Designing a nanobody against a HicB-like antitoxin

The target was a HicB-like antitoxin domain-containing protein from Chloroflexota, and the sequence used may represent just one domain of it. The binding site spanned strands carrying Leu42, Val52 and Thr53, neighboring loops carrying Glu39 and Gly50, and a helical surface from Glu60 to Trp72.

Target sequence: MTFSGVRARKAMTDDERERLIQEIVARPYRKVISGDDMEGYLAEAPELPGCVTAGATVDEALEMLRDAMEGWIECALAAGDPIPEPEATCA

The binder was a nanobody of 116 residues, numbered sequentially, as was the target.

Starting nanobody: EVQLQASGGGLVQAGGSLRLSCAASRSLSDLPLNGWYRQAPGKQRELVASINSRGFTVYPDSVKGRFAISRDNAENTVYLQMNSLKPEDTAVYYCNTWDSDHRAFWGQGTQVTVSS

Co-folded model of the target and the binder:
């Protein structure tokens, strides 16, 4: 039996960080899509400031937006910045 | 009312590199989202890179790790560095931008041909 208290800092592994990113990105953040098939589509997550991307189709723009949101969240985690919660109200 | 001039295309062997340039007629500070797309004959246009005003970049899996987009605000130019090129990267490449009113502007294409 050992009583050695390990007060090592909790270090997040790469796997734990990736799981956390996927959990956060799955939250119900608002996604705003605009555009058309001729000019392309703009996609943004307004609750994550500056998280905007585009695509040639709605599906492409949404896929790229997910990647942009993952990158946004990863940068915030690395900087120790707070990550905004999705707006809870629908009123 | 934004003019975009794409250049830098050409013929290159597989494994080679090219750098595309997209010069804008307006300050990039007014153009918060810039992208490169490509279209091969008979295929749908697809995004290959985007960058926003905060410097966040996005790439589809088909080019991730091989392509890099960047902005030079002093030159009003957006670049696409393409490395480890493959024959399937052969396409006409187009740059575009979105202004703060969510209007899209497109440049004329530049041909990239990757020979095996």
């Amino acid at each position: 039996m050992t009583f050695s208290g390990v007060r090592a800092r909790k270090a997040m592994t790469d796997d734990e960080r990736e799981r956390l990113i996927q959990e956060i990105v799955a939250r119900p953040y608002r996604k705003v899509i605009s555009g058309d098939d001729m000019e392309g589509y703009l996609a943004e997550a307004p609750e994550l400031p500056g998280c905007v991307t585009a695509g040639a189709t709605v599906d492409e723009a949404l896929e790229m937006l997910r990647d942009a949101m993952e990158g946004w969240i990863e940068c915030a985690l690395a900087a120790g910045d707070p990550i905004p919660e999705p707006e809870a109200t629908c009123a | 009312e934004v003019q975009l001039q794409a250049s830098g295309g050409g013929l290159v062997q597989a494994g080679g590199s090219l750098r595309l340039s997209c010069a804008a007629s307006r300050s990039l500070s007014d153009l918060p989202l810039n992208g490169w797309y490509r279209q091969a004959p008979g295929k749908q246009r697809e995004l290959v890179a985007s960058i926003n005003s905060r410097g966040f970049t996005v790439y589809p899996d088909s080019v991730k790790g091989r392509f890099a987009i960047s902005r030079d605000n002093a030159e009003n130019t957006v670049y696409l560095q393409m490395n480890s090129l493959k024959p399937e990267d052969t396409a006409v490449y187009y740059c575009n931008t979105w202004d703060s009113d969510h209007r899209a502007f497109w440049g004329q294409g530049t041909q990239v041909t990757v020979s095996s």

All structures and changes in binding described here were computed, and none was observed in an experiment. A script chose the replacements, and each design was compared with the parent sequence, meaning the best design up to that point.

At the start, the nanobody's CDR1 loop rested Leu33 on the target's Val52 and Thr53. CDR2 made hydrogen bonds through Ser50, Asn52 and Arg54, while CDR3 laid Trp98 across the target's Gly40, Tyr41, Leu42 and Ala54. Framework residues also took part, including Leu47 against the target's Glu60 and Met64.

The first design combined L33W, R54K and W98L, and it came out far behind in the prediction. The complex could not be modelled reliably, so the new contacts were unknown. All three original residues had touched the target, with Arg54 bonding to the backbone of its Pro49. Crowding by the larger residue at 33 or a gap left at 98 was plausible, but the effects could not be separated.

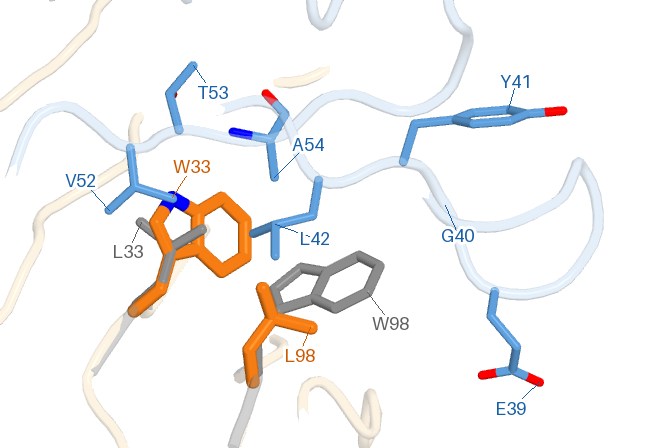
L33W and W98L laid onto the parent's pose near the target's Leu42, Val52 and Thr53, with old side chains in gray, new ones in orange and target residues in blue. These views use one predicted model apiece and draw its polar contacts as dashes; the text follows the consensus of the predictions, so the two can differ.

The single replacement L33S came out ahead in the prediction. Where leucine had pressed against the target's Val52 and Thr53, serine only grazed Leu42, Thr53 and Ala54. Its neighbors, however, gained contacts: the nanobody's Pro32 met the target's Leu42, Asn52 bonded to the backbone of Val52, and Arg54 settled against Gly50. The smaller side chain probably let the surrounding loops sit more snugly. This design became the parent sequence.

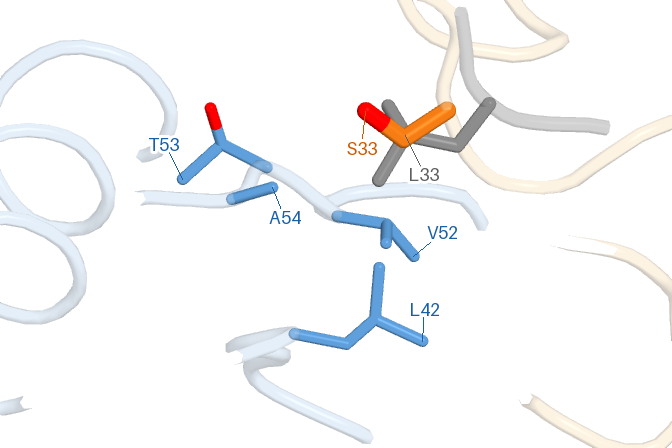
L33S beside the target's Leu42, Val52, Thr53 and Ala54.

With N52D, in CDR2, predicted binding fell far behind, and no dependable arrangement of the complex emerged. Asn52 had lain against the target's Val52 and formed hydrogen bonds to the backbone of Gly50 and Val52. Aspartate has almost the same shape, but it is negatively charged and its side chain cannot donate a hydrogen bond. It was probably a poor partner for backbone carbonyl groups.

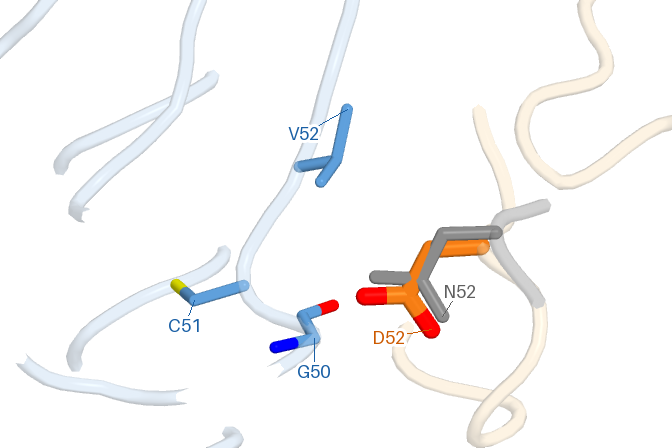
N52D beside the target's Gly50, Cys51 and Val52.

P32R, in CDR1, came out behind the parent sequence in the prediction. Proline had rested on the target's Leu42, whereas arginine formed a salt bridge with Glu44 and leaned on Val52. An exposed salt bridge competes with water and often contributes little, and this one apparently did not repay the loss of the nonpolar contact.

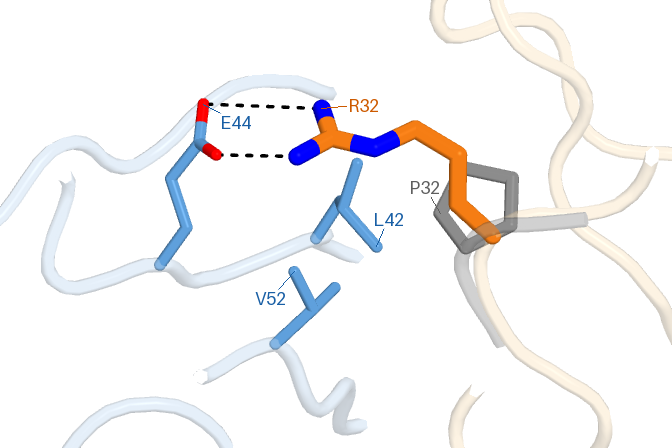
P32R with the target's Leu42, Glu44 and Val52.

The next design carried N52F, V58Y and A104H, and the prediction put it far behind. Its position on the target was uncertain. Phenylalanine could not make the side-chain hydrogen bonds of Asn52. The other replacements enlarged small residues already in contact, Val58 with the target's Met64, Asp67 and Ala68, and Ala104 with Glu39. Any of the three could have contributed.

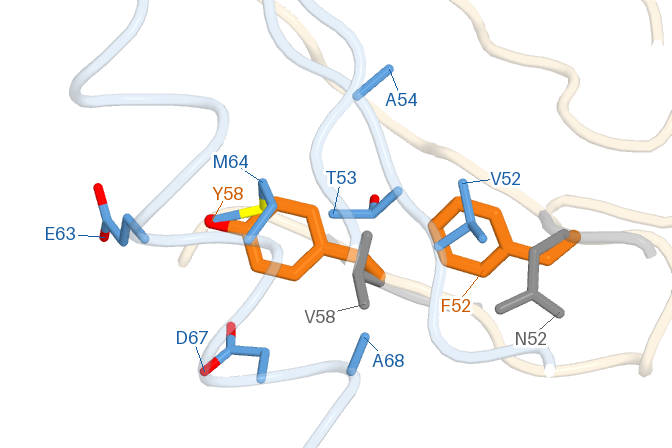
N52F and V58Y laid onto the parent's pose near the target's Val52, Thr53, Met64, Asp67 and Ala68.

F56R, in CDR2, came out far behind in the prediction. Phenylalanine had covered the target's Gly71, Trp72 and Cys75, but arginine reached only Gly71. The nanobody also lost the hydrogen bonds from Asn52 to the backbone of Val52 and from Arg54 to that of Pro49. A charged side chain seemed ill suited to this nonpolar patch and may have unsettled the rest of the loop.

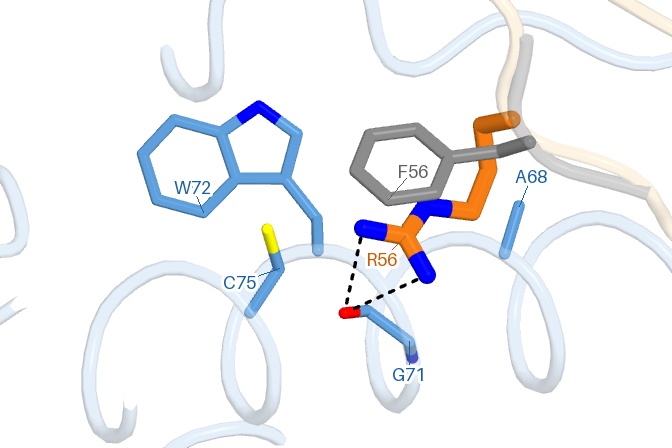
F56R near the target's Ala68, Gly71, Trp72 and Cys75.

Together, S33I, F56S and W98L left the design far behind in the prediction, without a trustworthy model of the complex. Isoleucine restored bulk where serine had been favored, while the other replacements shrank the aromatic residues facing the target's Trp72 and Leu42. Each was a possible cause, and none was isolated.

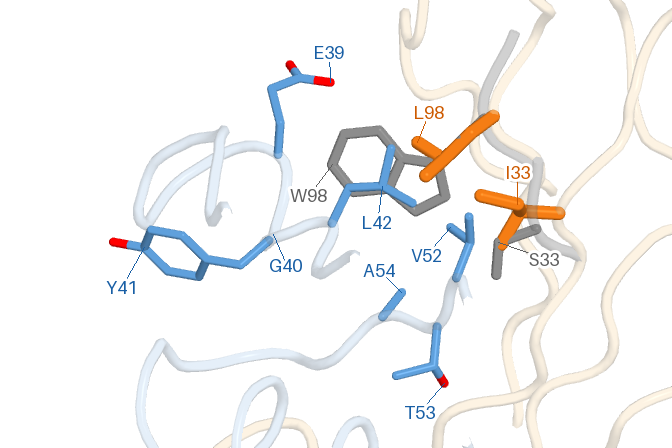
W98L and S33I laid onto the parent's pose near the target's Tyr41, Leu42, Val52 and Thr53.

Y59R came out about level with the parent sequence in the prediction and was not retained. Both tyrosine and arginine at this CDR2 position only brushed the target's Met64 and Asp67. The new positive charge was apparently too far out on the rim to benefit from the aspartate.

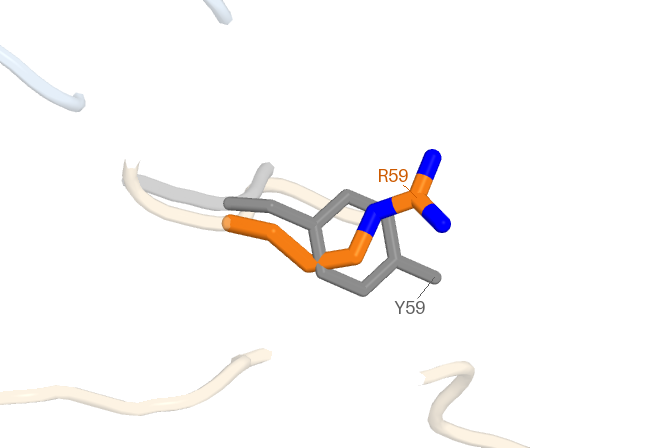
Y59R, with no target residue close enough to be drawn.

The prediction placed N52Q behind the parent sequence. Glutamine kept the contact with the target's Val52 and the hydrogen bond to its backbone, but lost the bond to Gly50. The contacts of the nanobody's Pro32 with Leu42 and Arg54 with Gly50 also disappeared. Glutamine offers the same amide as asparagine on a longer arm, so length seemed to matter here as well as chemistry.

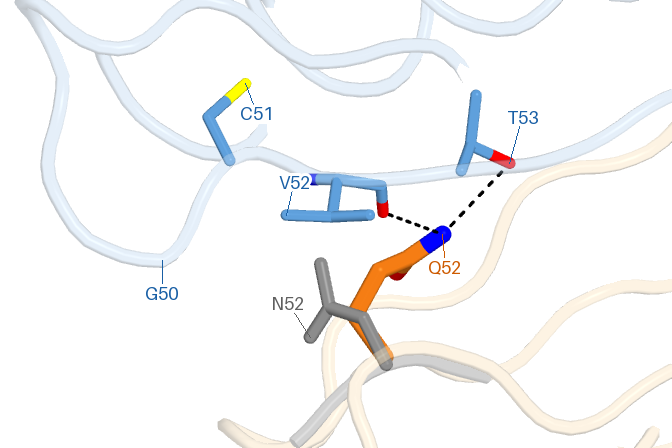
N52Q with the target's Gly50, Cys51, Val52 and Thr53.

R54W made no clear difference to predicted binding and was not carried forward. Arginine had bonded to the backbone of the target's Pro49 and rested on Gly50, whereas tryptophan lay against Trp72. Elsewhere, the nanobody's Trp106 gained contact with Glu39. These gains and losses may have roughly cancelled.

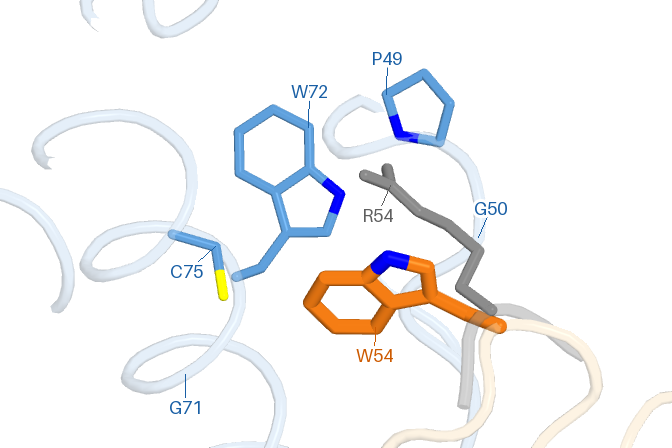
R54W near the target's Pro49, Gly50 and Trp72.

A design with R54F, V58W and W98L came out far behind in the prediction and could not be placed reliably on the target. Since position 54 had just tolerated an aromatic ring, suspicion fell more on the other replacements. Tryptophan might have been too large for the space Val58 occupied against the target's helix, or leucine too small to cover the surface beneath Trp98.

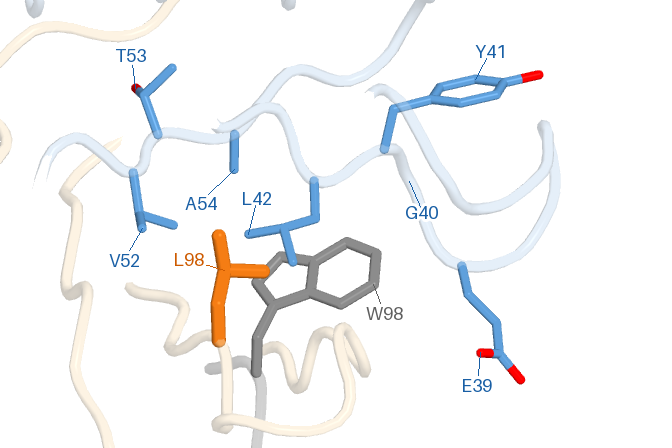
W98L laid near the target's Gly40, Tyr41, Leu42 and Ala54.

With R54H, the prediction was essentially unchanged, and the parent sequence stayed as it was. Histidine kept the contact with the target's Gly50 but made no hydrogen bond to Pro49. As with tryptophan, the result suggested that this bond was dispensable.

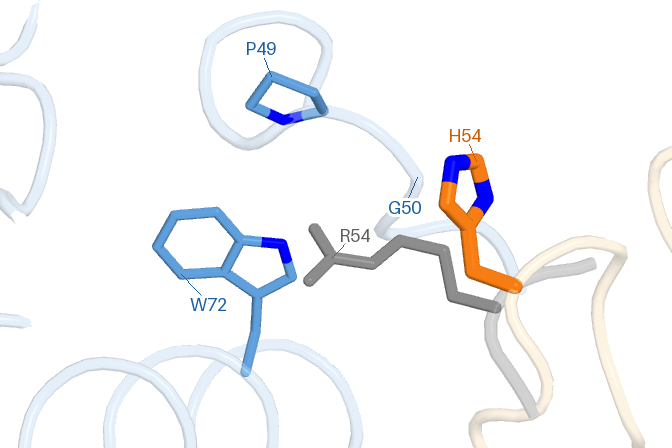
R54H near the target's Pro49, Gly50 and Trp72.

The combination of P32I, F56M and V58N came out ahead in the prediction. Isoleucine kept proline's contact with the target's Leu42. Methionine stayed on Trp72 but touched Cys51 and Ala68 in place of Gly71 and Cys75. Asn58 exchanged valine's contacts along the helix for a hydrogen bond to Thr53, and the nanobody's Trp98 lost touch with Ala54. Adding a hydrogen bond while keeping positions 32 and 56 nonpolar was a plausible explanation, though no one replacement could be credited. All three passed into the new parent sequence.

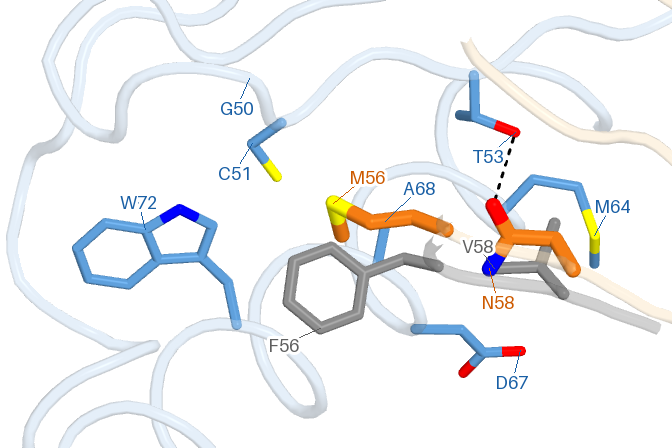
V58N and F56M with the target's Cys51, Thr53, Ala68 and Trp72.

N58R fell behind this parent sequence in the prediction. Arginine lay along the target's Asp67 and Ala68 and formed a salt bridge with Asp67, but the hydrogen bond to Thr53 was gone. A short polar side chain apparently suited this space better than a long charged one. As at position 32, a new salt bridge did not make up for the contact it displaced.

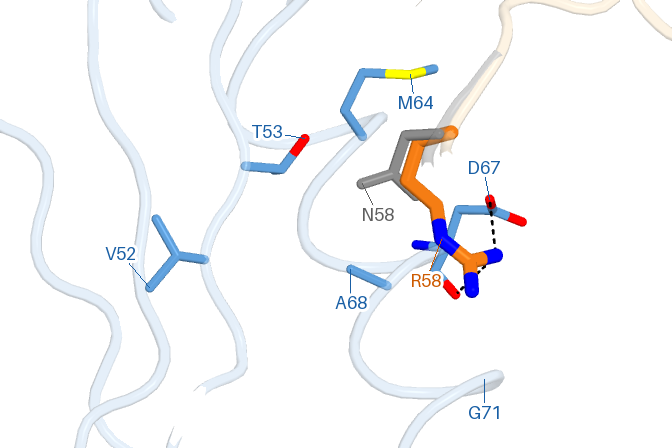
N58R near the target's Thr53, Asp67 and Ala68.

When N58H, Y59F and W98M were introduced together, the design came out far behind in the prediction, with no reliable structure to examine. Histidine replaced the amide bonded to the target's Thr53, and methionine replaced the broad ring lying over Gly40, Tyr41 and Leu42. Either seemed a likelier cause than the change at the peripheral position 59.

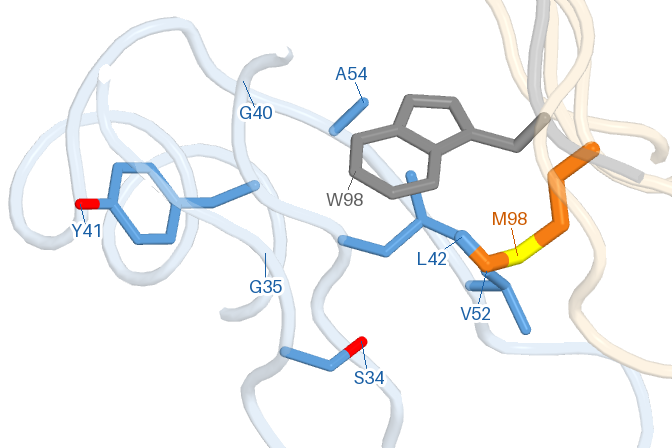
W98M near the target's Gly40, Tyr41 and Leu42.

Y59F alone finished about even in the prediction and was not kept. Removing the hydroxyl group ended a marginal contact with the target's Asp67 and left one with Met64. This supported the inference that the preceding loss arose at position 58, position 98 or both.

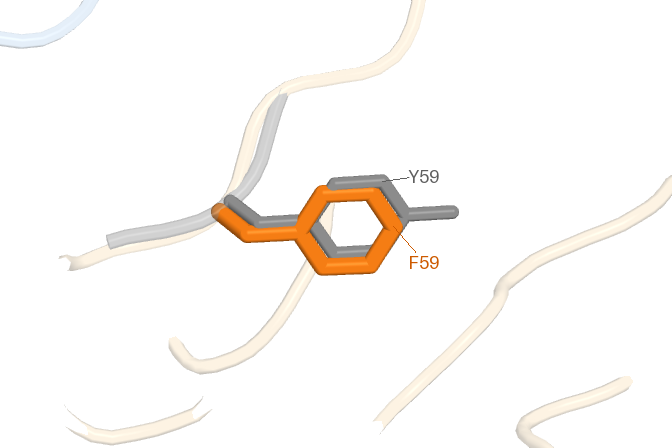
Y59F, with no target residue near enough to be shown.

R54L came out ahead in the prediction and became the parent sequence. By this stage Arg54 no longer bonded to the target's Pro49 and simply rested on Gly50, as leucine then did. The contacts therefore did not explain the gain. A compact, uncharged side chain may have been easier to settle against the loop, although tryptophan and histidine had brought no benefit in an earlier parent sequence.

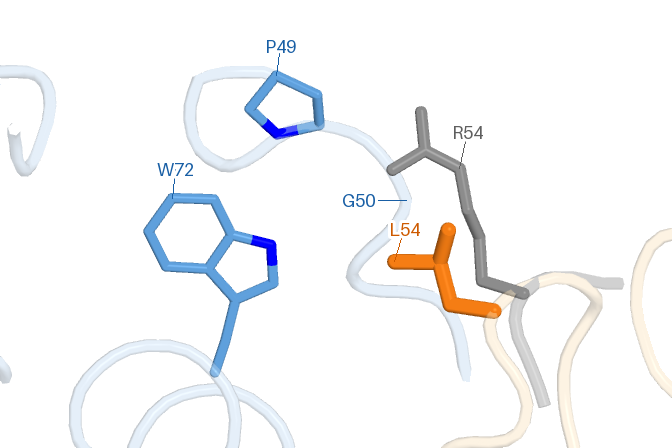
R54L near the target's Pro49, Gly50 and Trp72.

For A104K, in CDR3, predicted binding dropped far behind. Lysine touched the target's Glu39, as alanine had, but formed no salt bridge with it. Meanwhile, the hydrogen bond from the nanobody's Trp106 moved from the backbone of Glu39 to its side chain. The longer residue may have disturbed a close fit against this loop, though the shift seemed modest for so large a loss.

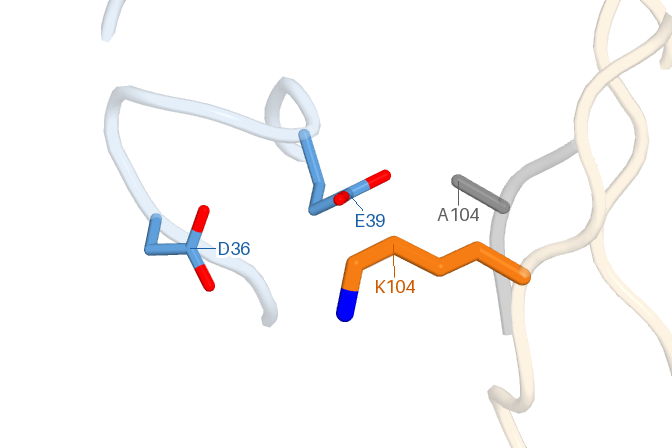
A104K near the target's Asp36 and Glu39.

H102V, also in CDR3, neither gained nor lost appreciably in the prediction and was not adopted. Valine touched the target's Leu42 just as histidine had, suggesting that this contact did not require a ring or a polar group.

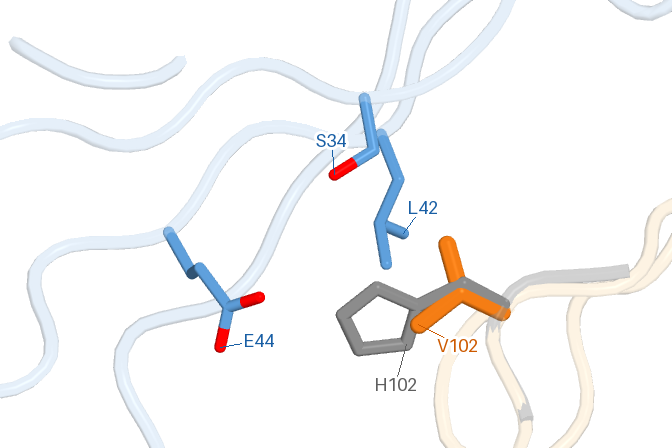
H102V near the target's Ser34, Leu42 and Glu44.

The best design overall was thus the one produced by R54L, carrying P32I, L33S, R54L, F56M and V58N. It came out far ahead of the starting nanobody in the prediction, and its interface was modelled with confidence.

Final nanobody: EVQLQASGGGLVQAGGSLRLSCAASRSLSDLISNGWYRQAPGKQRELVASINSLGMTNYPDSVKGRFAISRDNAENTVYLQMNSLKPEDTAVYYCNTWDSDHRAFWGQGTQVTVSS

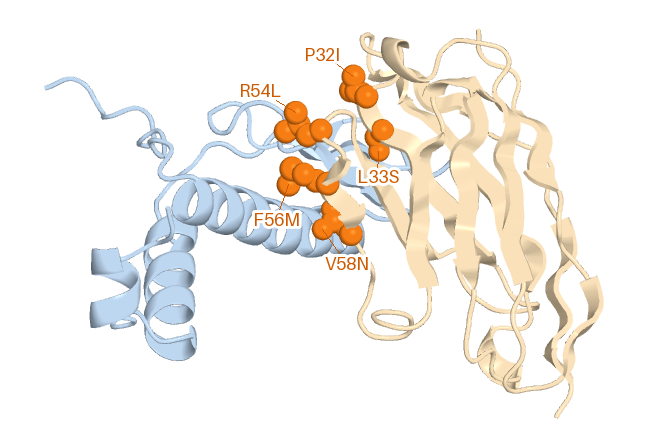
The final complex, with the target in pale blue, the nanobody in pale orange and the side chains that differ from the start as orange spheres.

The predictions favored a binder that combined nonpolar contacts with short, well-placed polar side chains. In CDR2, Asn52 bonded to the target's backbone at Gly50 and Val52, and Ser50 and Asn58 bonded to Thr53. Nonpolar residues surrounded them, with Leu54 on Gly50, Met56 on Ala68 and Trp72, and Ile32 on Leu42, while a small serine was preferred to leucine at 33. In CDR3, Trp98 covered the target's Gly40, Tyr41 and Leu42. Every design that replaced it fell far behind, although it was never changed alone. The framework contacts of Tyr37, Arg45, Leu47 and Trp106 completed the interface but were not tested by replacement, and positions 59 and 102 tolerated the changes tried.

The predictions argued against making Asn52 longer or acidic, and against putting long, positively charged side chains at 32, 56, 58 or 104. Although the target offered several acidic residues, the modelled binding was better served by a close fit and neutral hydrogen bonds than by added salt bridges.